User: The target is cofilin-2, an actin-binding protein: MASGVTVNDEVIRVFNDMKVRKSSTQDEVKKRKKAVLFCLSEDRKKIIVEEGKQILVGDIGETVDDPYACFVKLLPLNDCRYGLYDATYETKESKKEDLVFIFWAPESAPLKSKMIYASSKDAIKKKFTGIKHEWQVNGLDDIQDRTTLAEKLGGNVVVSLEGKPL

The starting design is an 88-residue minibinder: QSAEEARIIRILLRRIERLAMRLAESPDEDALEDERELTEALDELIEVMAEFDGISESTLEFFRSLRSELKEEVKEKEEEEEEEEENQ

Predicted starting complex, target first:
Amino acid sequence: MASGVTVNDEVIRVFNDMKVRKSSTQDEVKKRKKAVLFCLSEDRKKIIVEEGKQILVGDIGETVDDPYACFVKLLPLNDCRYGLYDATYETKESKKEDLVFIFWAPESAPLKSKMIYASSKDAIKKKFTGIKHEWQVNGLDDIQDRTTLAEKLGGNVVVSLEGKPL
Amino acid sequence: QSAEEARIIRILLRRIERLAMRLAESPDEDALEDERELTEALDELIEVMAEFDGISESTLEFFRSLRSELKEEVKEKEEEEEEEEENQ
Repeated sequence: MASGVTVNDEVIRVFNDMKVRKSSTQDEVKKRKKAVLFCLSEDRKKIIVEEGKQILVGDIGETVDDPYACFVKLLPLNDCRYGLYDATYETKESKKEDLVFIFWAPESAPLKSKMIYASSKDAIKKKFTGIKHEWQVNGLDDIQDRTTLAEKLGGNVVVSLEGKPL
Repeated sequence: QSAEEARIIRILLRRIERLAMRLAESPDEDALEDERELTEALDELIEVMAEFDGISESTLEFFRSLRSELKEEVKEKEEEEEEEEENQ
């Protein structure tokens, strides 16, 4: 089937840059994405990077105090999105960093939008080779509670998320 | 076995995607037959997903909620068509 929603190449490049943390200068590290949203193009034929909907590593401690809370504020109340969030967390054994693929589908989103995003999710996931965490979120009350994310991240008890004790 | 169920699920997801995209661009007066087709595709998808181990319960429940919302829209449109026929 060649007529479905396709994934824009930039989406794949963003994922790979976030997944593969190459050796970099301090300036390059600051430009790495901490979080990003993806959406359907206006003609609904492509999944694209949503302009202006990102958090950079360099923003943290400057314009962004709480990157998780800031990420939640990027989510629209009346439409779906996909997202990547690069979660930093600690277990009793170590400090870890993992990408979380987020499917945001709030109840207030139009039914047809929810249908398109839900049915296209497999196409974007296939491009995100090696992603270990997927989280479907259906409202702010689900995602504002960061303990839910902590539970999804580990097979071990997570003791902090983004430097904040749980 | 589970490979065949996964293939069927992918086919149904693509069909749902196409129908939903068409509905998003269609005038409402032409939508009812497509909405009925979408309902049928969702019913079939939900049936296959319920027996497939590779689908999370949250994913299955999400599609069930979409089916319920769609069925209510179809019911409303069928009632509107009945009212129009009575007035003509």

Where do they meet?

Model: The binder's three helices gather around the target helix running from Leu111 to Ser119. Helix 1 also reaches target Gly4, Val5 and Arg44, while helix 3 extends to target Phe103 and Gln136. All structures and binding outcomes here are computed, not measured.

User: What does Phe63Trp do for the binder?

Model: Predicted affinity rises. On helix 3, Phe63 rests against target Ala118, and tryptophan also reaches Ser119. Its broader ring probably covers these small residues better. This becomes the parent sequence, the best design so far and the basis for further mutations.

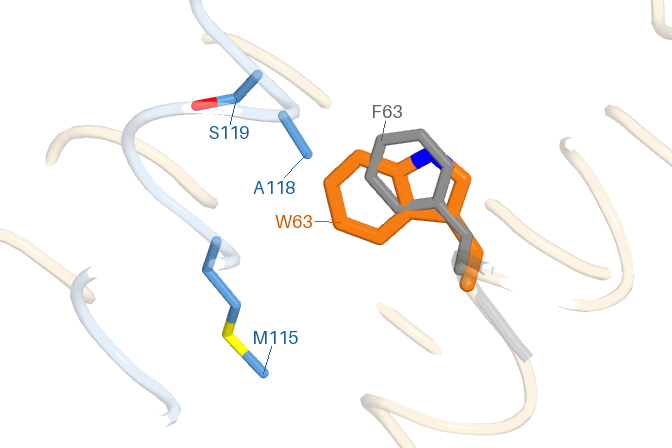
Phe63Trp is shown with the old side chain gray, the new one orange, and target Met115, Ala118 and Ser119 blue. Throughout, dashed lines are the polar contacts of just the one model drawn; a bond that most other predictions lack is treated as absent in the text.

User: And Glu25Leu?

Model: Predicted binding is essentially unchanged, so Glu25 stays. This helix 1 glutamate only grazes target Asp43 and Arg44, and leucine merely brushes Arg44.

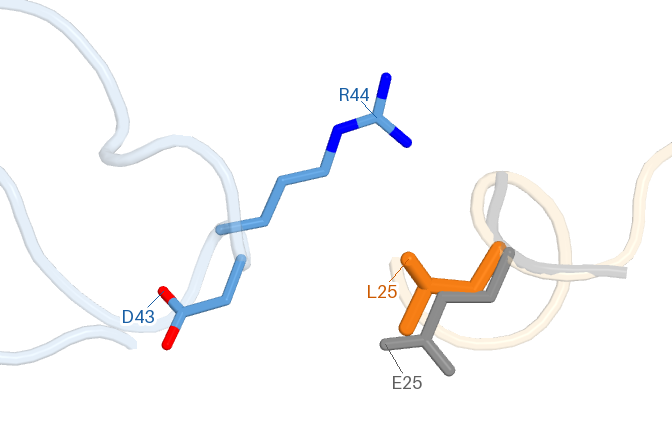
Glu25Leu appears beside target Asp43 and Arg44.

User: What about Leu70Tyr?

Model: It comes out about level in the prediction and is dropped. Either helix 3 side chain lies against target Leu111 and Met115, although with tyrosine, binder Glu35 loses its salt bridge to target Lys112.

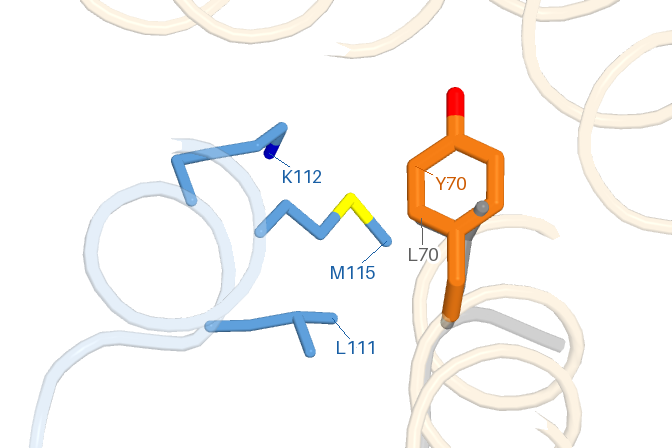
Leu70Tyr is drawn with target Leu111, Lys112 and Met115.

User: How does Glu73Pro fare?

Model: Predicted affinity falls, so Glu73 remains. Its salt bridge to target Lys112 disappears, as does binder Glu35's, and binder Leu70 leaves target Met115. Proline makes no lasting contact and, lacking a backbone amide hydrogen, may also disturb helix 3.

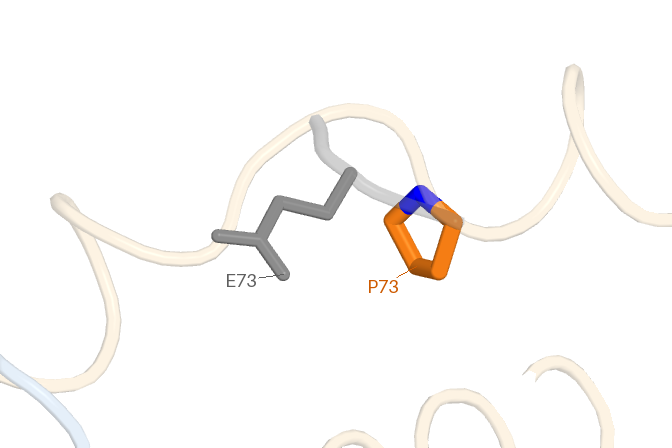
Glu73Pro is shown with the old binder overlaid on the new pose.

User: What happens with Glu17Gln/Leu38Thr?

Model: The pair comes out ahead in the prediction and joins the parent sequence. On helix 1, Gln17 keeps glutamate's contacts with target Gly4, Val5 and Ser120 and adds a hydrogen bond to the Val5 backbone. Its amide can both donate and accept hydrogen bonds, which may suit this spot. On helix 2, Thr38 touches target Met115 as leucine did. Neither mutation is tested alone.

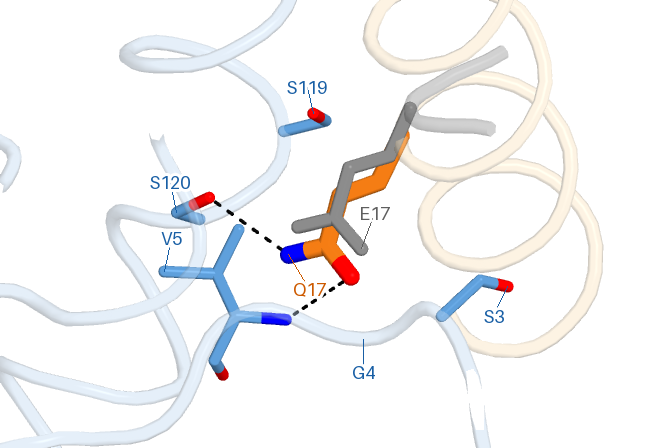
Glu17Gln appears with target Gly4, Val5 and Ser120.

User: And Ala24Glu/Ser58Asp?

Model: Predicted affinity holds about steady, and neither is kept. Binder Glu24 turns a simple contact with target Arg44 into a salt bridge, and Asp58 gains a backbone hydrogen bond with target Gln136. Possibly offsetting this, binder Gln17 loses its bond to target Val5, and binder Met21 leaves target Gly4 and Val5.

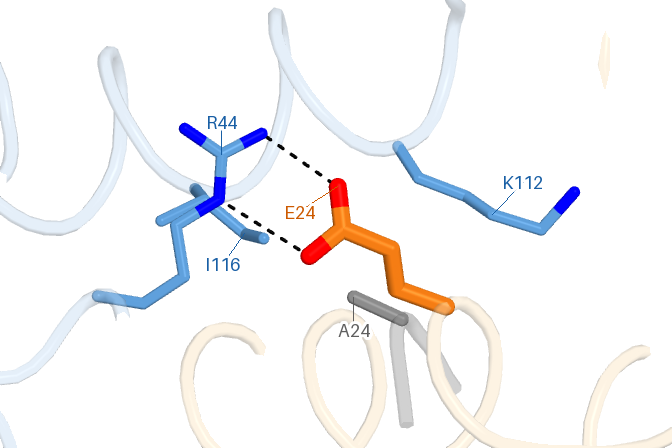
Ala24Glu is shown near target Arg44, Lys112 and Ile116.

User: What about Met21Trp/Ala24Gln/Phe62Thr/Trp63Phe?

Model: Predicted binding is greatly reduced, and the set is discarded. Binder Trp21 and Gln24 hydrogen-bond to target Arg44, but position 21 loses target Gly4, Val5 and Ile116. Binder Thr62 bonds to target Gln136 while giving up phenylalanine's contacts with Phe103, Ala105, Lys114 and Ala118. Lost packing and the removal of Trp63 may outweigh the new bonds, though their effects cannot be separated.

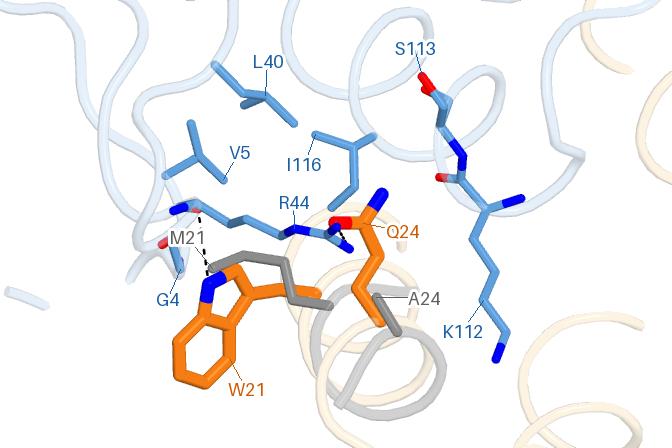
Met21Trp and Ala24Gln appear among target Gly4, Val5, Arg44, Lys112 and Ile116.

User: What does Leu66Lys do?

Model: It comes out behind in the prediction, so Leu66 stays. From helix 3, leucine nestles against target Leu111, Lys114 and Met115. Lysine loses Met115 and brings a positive charge near Lys114, probably a poor match for this largely nonpolar patch.

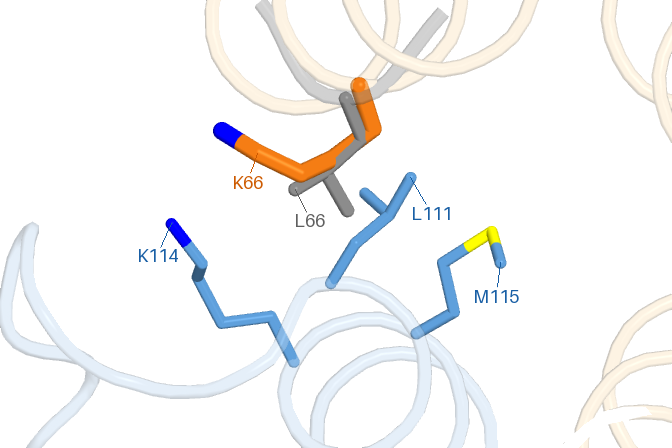
Leu66Lys is drawn with target Leu111, Lys114 and Met115.

User: And Leu13Tyr/Leu42Val/Ser58Thr/Leu66Phe?

Model: Predicted affinity falls sharply, and none is retained. Binder Tyr13 only skims target Ser119, where leucine sat closely, and Val42 loses a faint contact with target Met115. Binder Thr58 engages target Gln136 and Asn138, while Phe66 keeps leucine's partners. Binder Met21 also leaves target Gly4, Val5 and Lys45, so the bulkier rings may shift the fit, but no single cause is isolated.

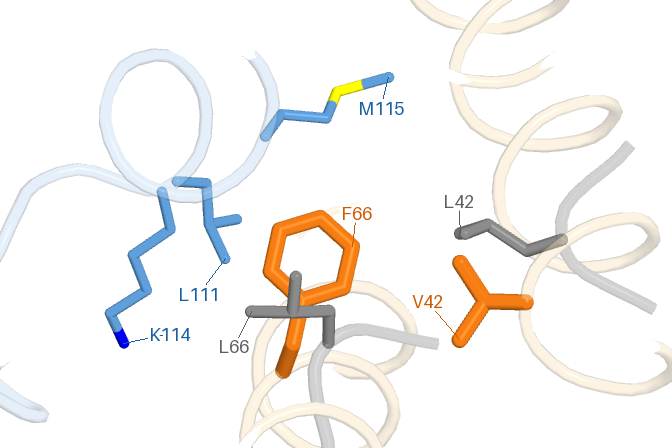
Leu66Phe and Leu42Val appear with target Leu111, Lys114 and Met115.

User: How about Gln17Leu/Ala24Gln/Thr59Leu/Phe62Ala?

Model: This trial comes out far behind in the prediction, leaving the parent sequence intact. Binder Leu17 cannot form glutamine's hydrogen bonds to target Val5 and Ser120, and Ala62 loses nearly all the ring's contacts. Either loss could matter. Binder Gln24 adds contact with target Lys112, while Leu59 remains peripheral.

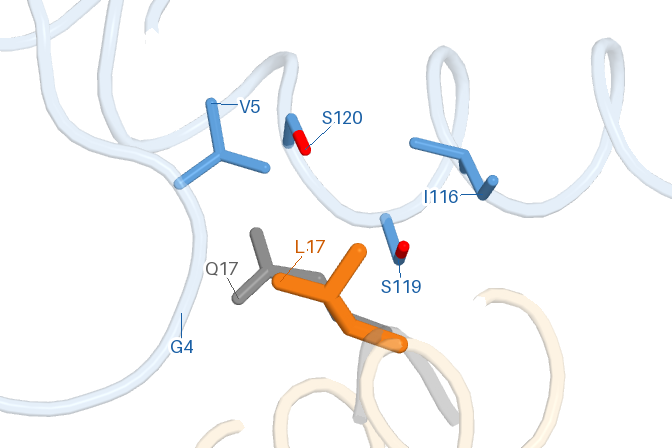
Gln17Leu is shown beside target Gly4, Val5, Ile116 and Ser120.

User: What follows from Gln17Glu/Leu23Val?

Model: Predicted binding is reduced, so both are dropped. Binder Glu17 makes the same contacts as glutamine, while Val23 still touches target Lys112 but loses a backbone hydrogen bond to it. Together with the earlier pair, this suggests a preference for neutral glutamine at 17, although valine could be responsible.

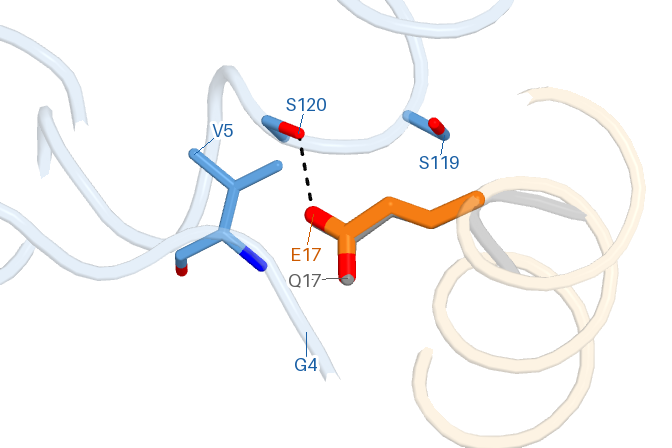
Gln17Glu appears with target Gly4, Val5, Ser119 and Ser120.

User: And Glu69Lys?

Model: There is little change in predicted affinity, and Glu69 stays. This helix 3 position keeps touching target Leu111 and trades a salt bridge with Lys114 for one with Glu107. The new pairing may compensate for having a like charge near target Lys114.

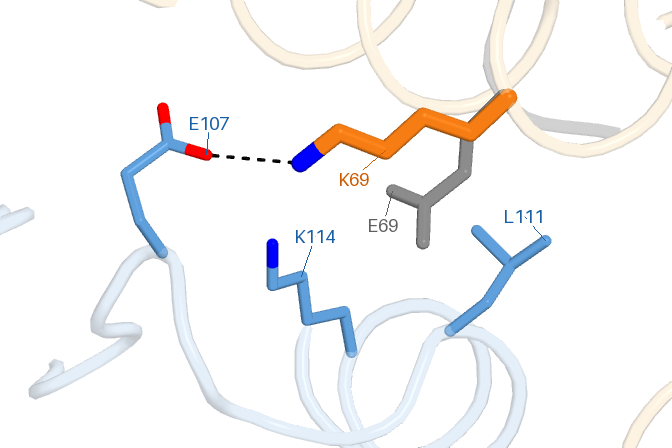
Glu69Lys is drawn near target Glu107, Leu111 and Lys114.

User: What about Trp63Tyr?

Model: Tyrosine comes out behind in the prediction, so Trp63 remains. It hydrogen-bonds to the backbone of target Ala118 and still rests on that residue, but loses Ser119. Broad coverage seems more valuable here than the extra bond.

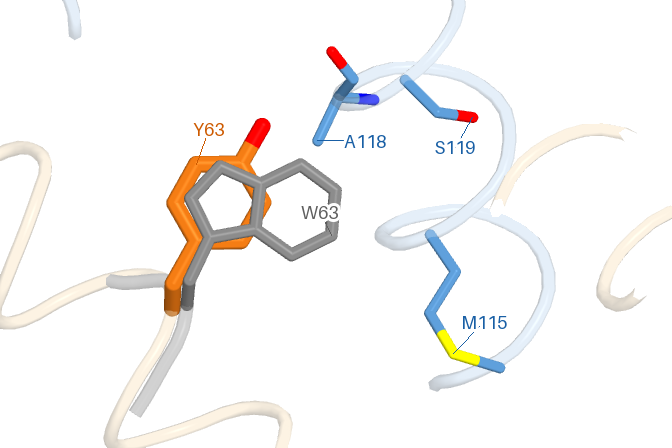
Trp63Tyr is shown with target Met115, Ala118 and Ser119.

User: How does Ile16Val/Arg18Ile/Met21Leu/Phe62His fare?

Model: Predicted binding is improved, and all four enter the parent sequence. Binder Leu21 keeps target Gly4, Val5 and Ile116 while exchanging Lys45 for Arg44. Binder position 18 moves from target Ser3 to Ala2, and position 16 stays marginal. Binder His62 retains only target Phe103 and Gln136. Nearby, binder Arg14 gains a hydrogen bond to the backbone of target Ser3. A better fit along the target's N-terminus is plausible, but no mutation earns individual credit.

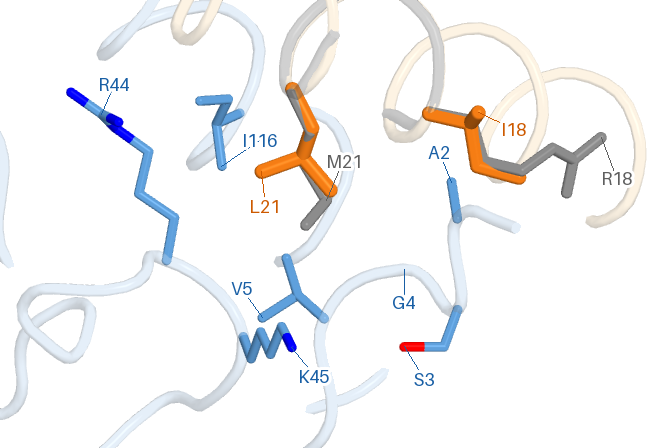
Met21Leu and Arg18Ile appear among target Ala2, Ser3, Gly4, Val5, Arg44 and Ile116.

User: And Ile18Val?

Model: Predicted binding is about the same, so Ile18 stays. The shorter valine loses contact with target Ala2, suggesting that this contact contributes little.

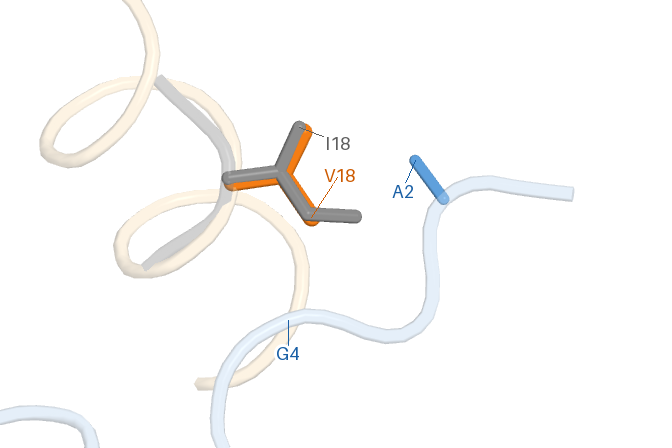
Ile18Val is drawn beside target Ala2 and Gly4.

User: What does Arg10Ala/Leu21Phe do?

Model: Predicted affinity falls, and neither is kept. Binder Ala10 removes a positive charge near target Lys126, which would ordinarily help. However, binder Phe21 loses target Gly4, and binder Gln17 loses both its packing and its hydrogen bond with target Val5. The ring may crowd this region, though alanine's effect is not isolated.

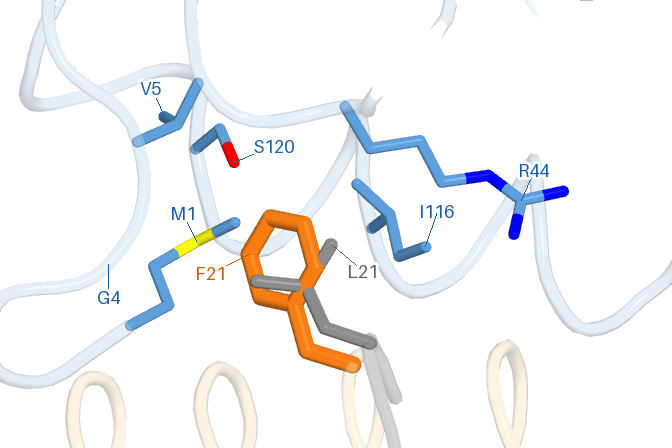
Leu21Phe is shown with target Gly4, Val5, Arg44 and Ile116.

User: Which design is best overall?

Model: The one carrying Ile16Val/Glu17Gln/Arg18Ile/Met21Leu/Leu38Thr/Phe62His/Phe63Trp comes out far ahead of the start in the prediction, with a confidently modelled interface: QSAEEARIIRILLRRVQILALRLAESPDEDALEDERETTEALDELIEVMAEFDGISESTLEHWRSLRSELKEEVKEKEEEEEEEEENQ

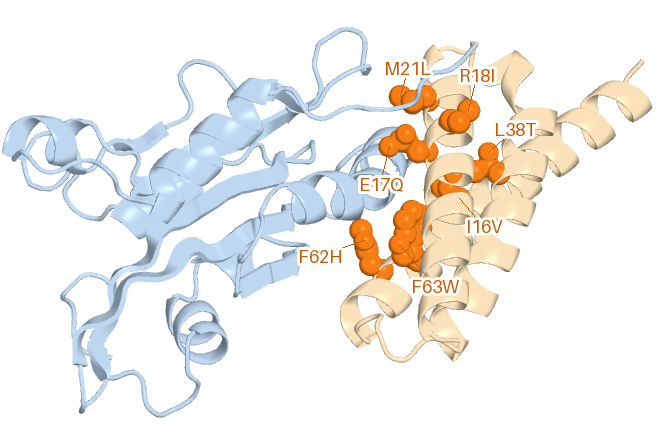
The whole complex shows the target in pale blue and the binder in pale orange, with side chains that differ from the start as orange spheres.

User: What does this target want from a binder?

Model: The predictions favor close, largely nonpolar coverage of the target helix. Single mutations give the clearest support: binder Trp63 over target Ala118 and Ser119 is preferred to phenylalanine or tyrosine, and binder Leu66 against target Leu111, Lys114 and Met115 is preferred to lysine.

Less certainly, combined mutations favor a neutral amide at binder 17 to bond with target Val5 and Ser120, an aliphatic side chain at binder 21 against target Gly4, Val5 and Ile116, and a ring such as histidine or phenylalanine at binder 62 beside target Phe103 and Gln136. Binder positions 18, 25, 69 and 70 tolerate the single substitutions tried.

The predictions argue against proline at binder 73 and, more tentatively, aromatic rings at 21 or small residues at 62. They also discourage giving up existing packing to gain a hydrogen bond or salt bridge.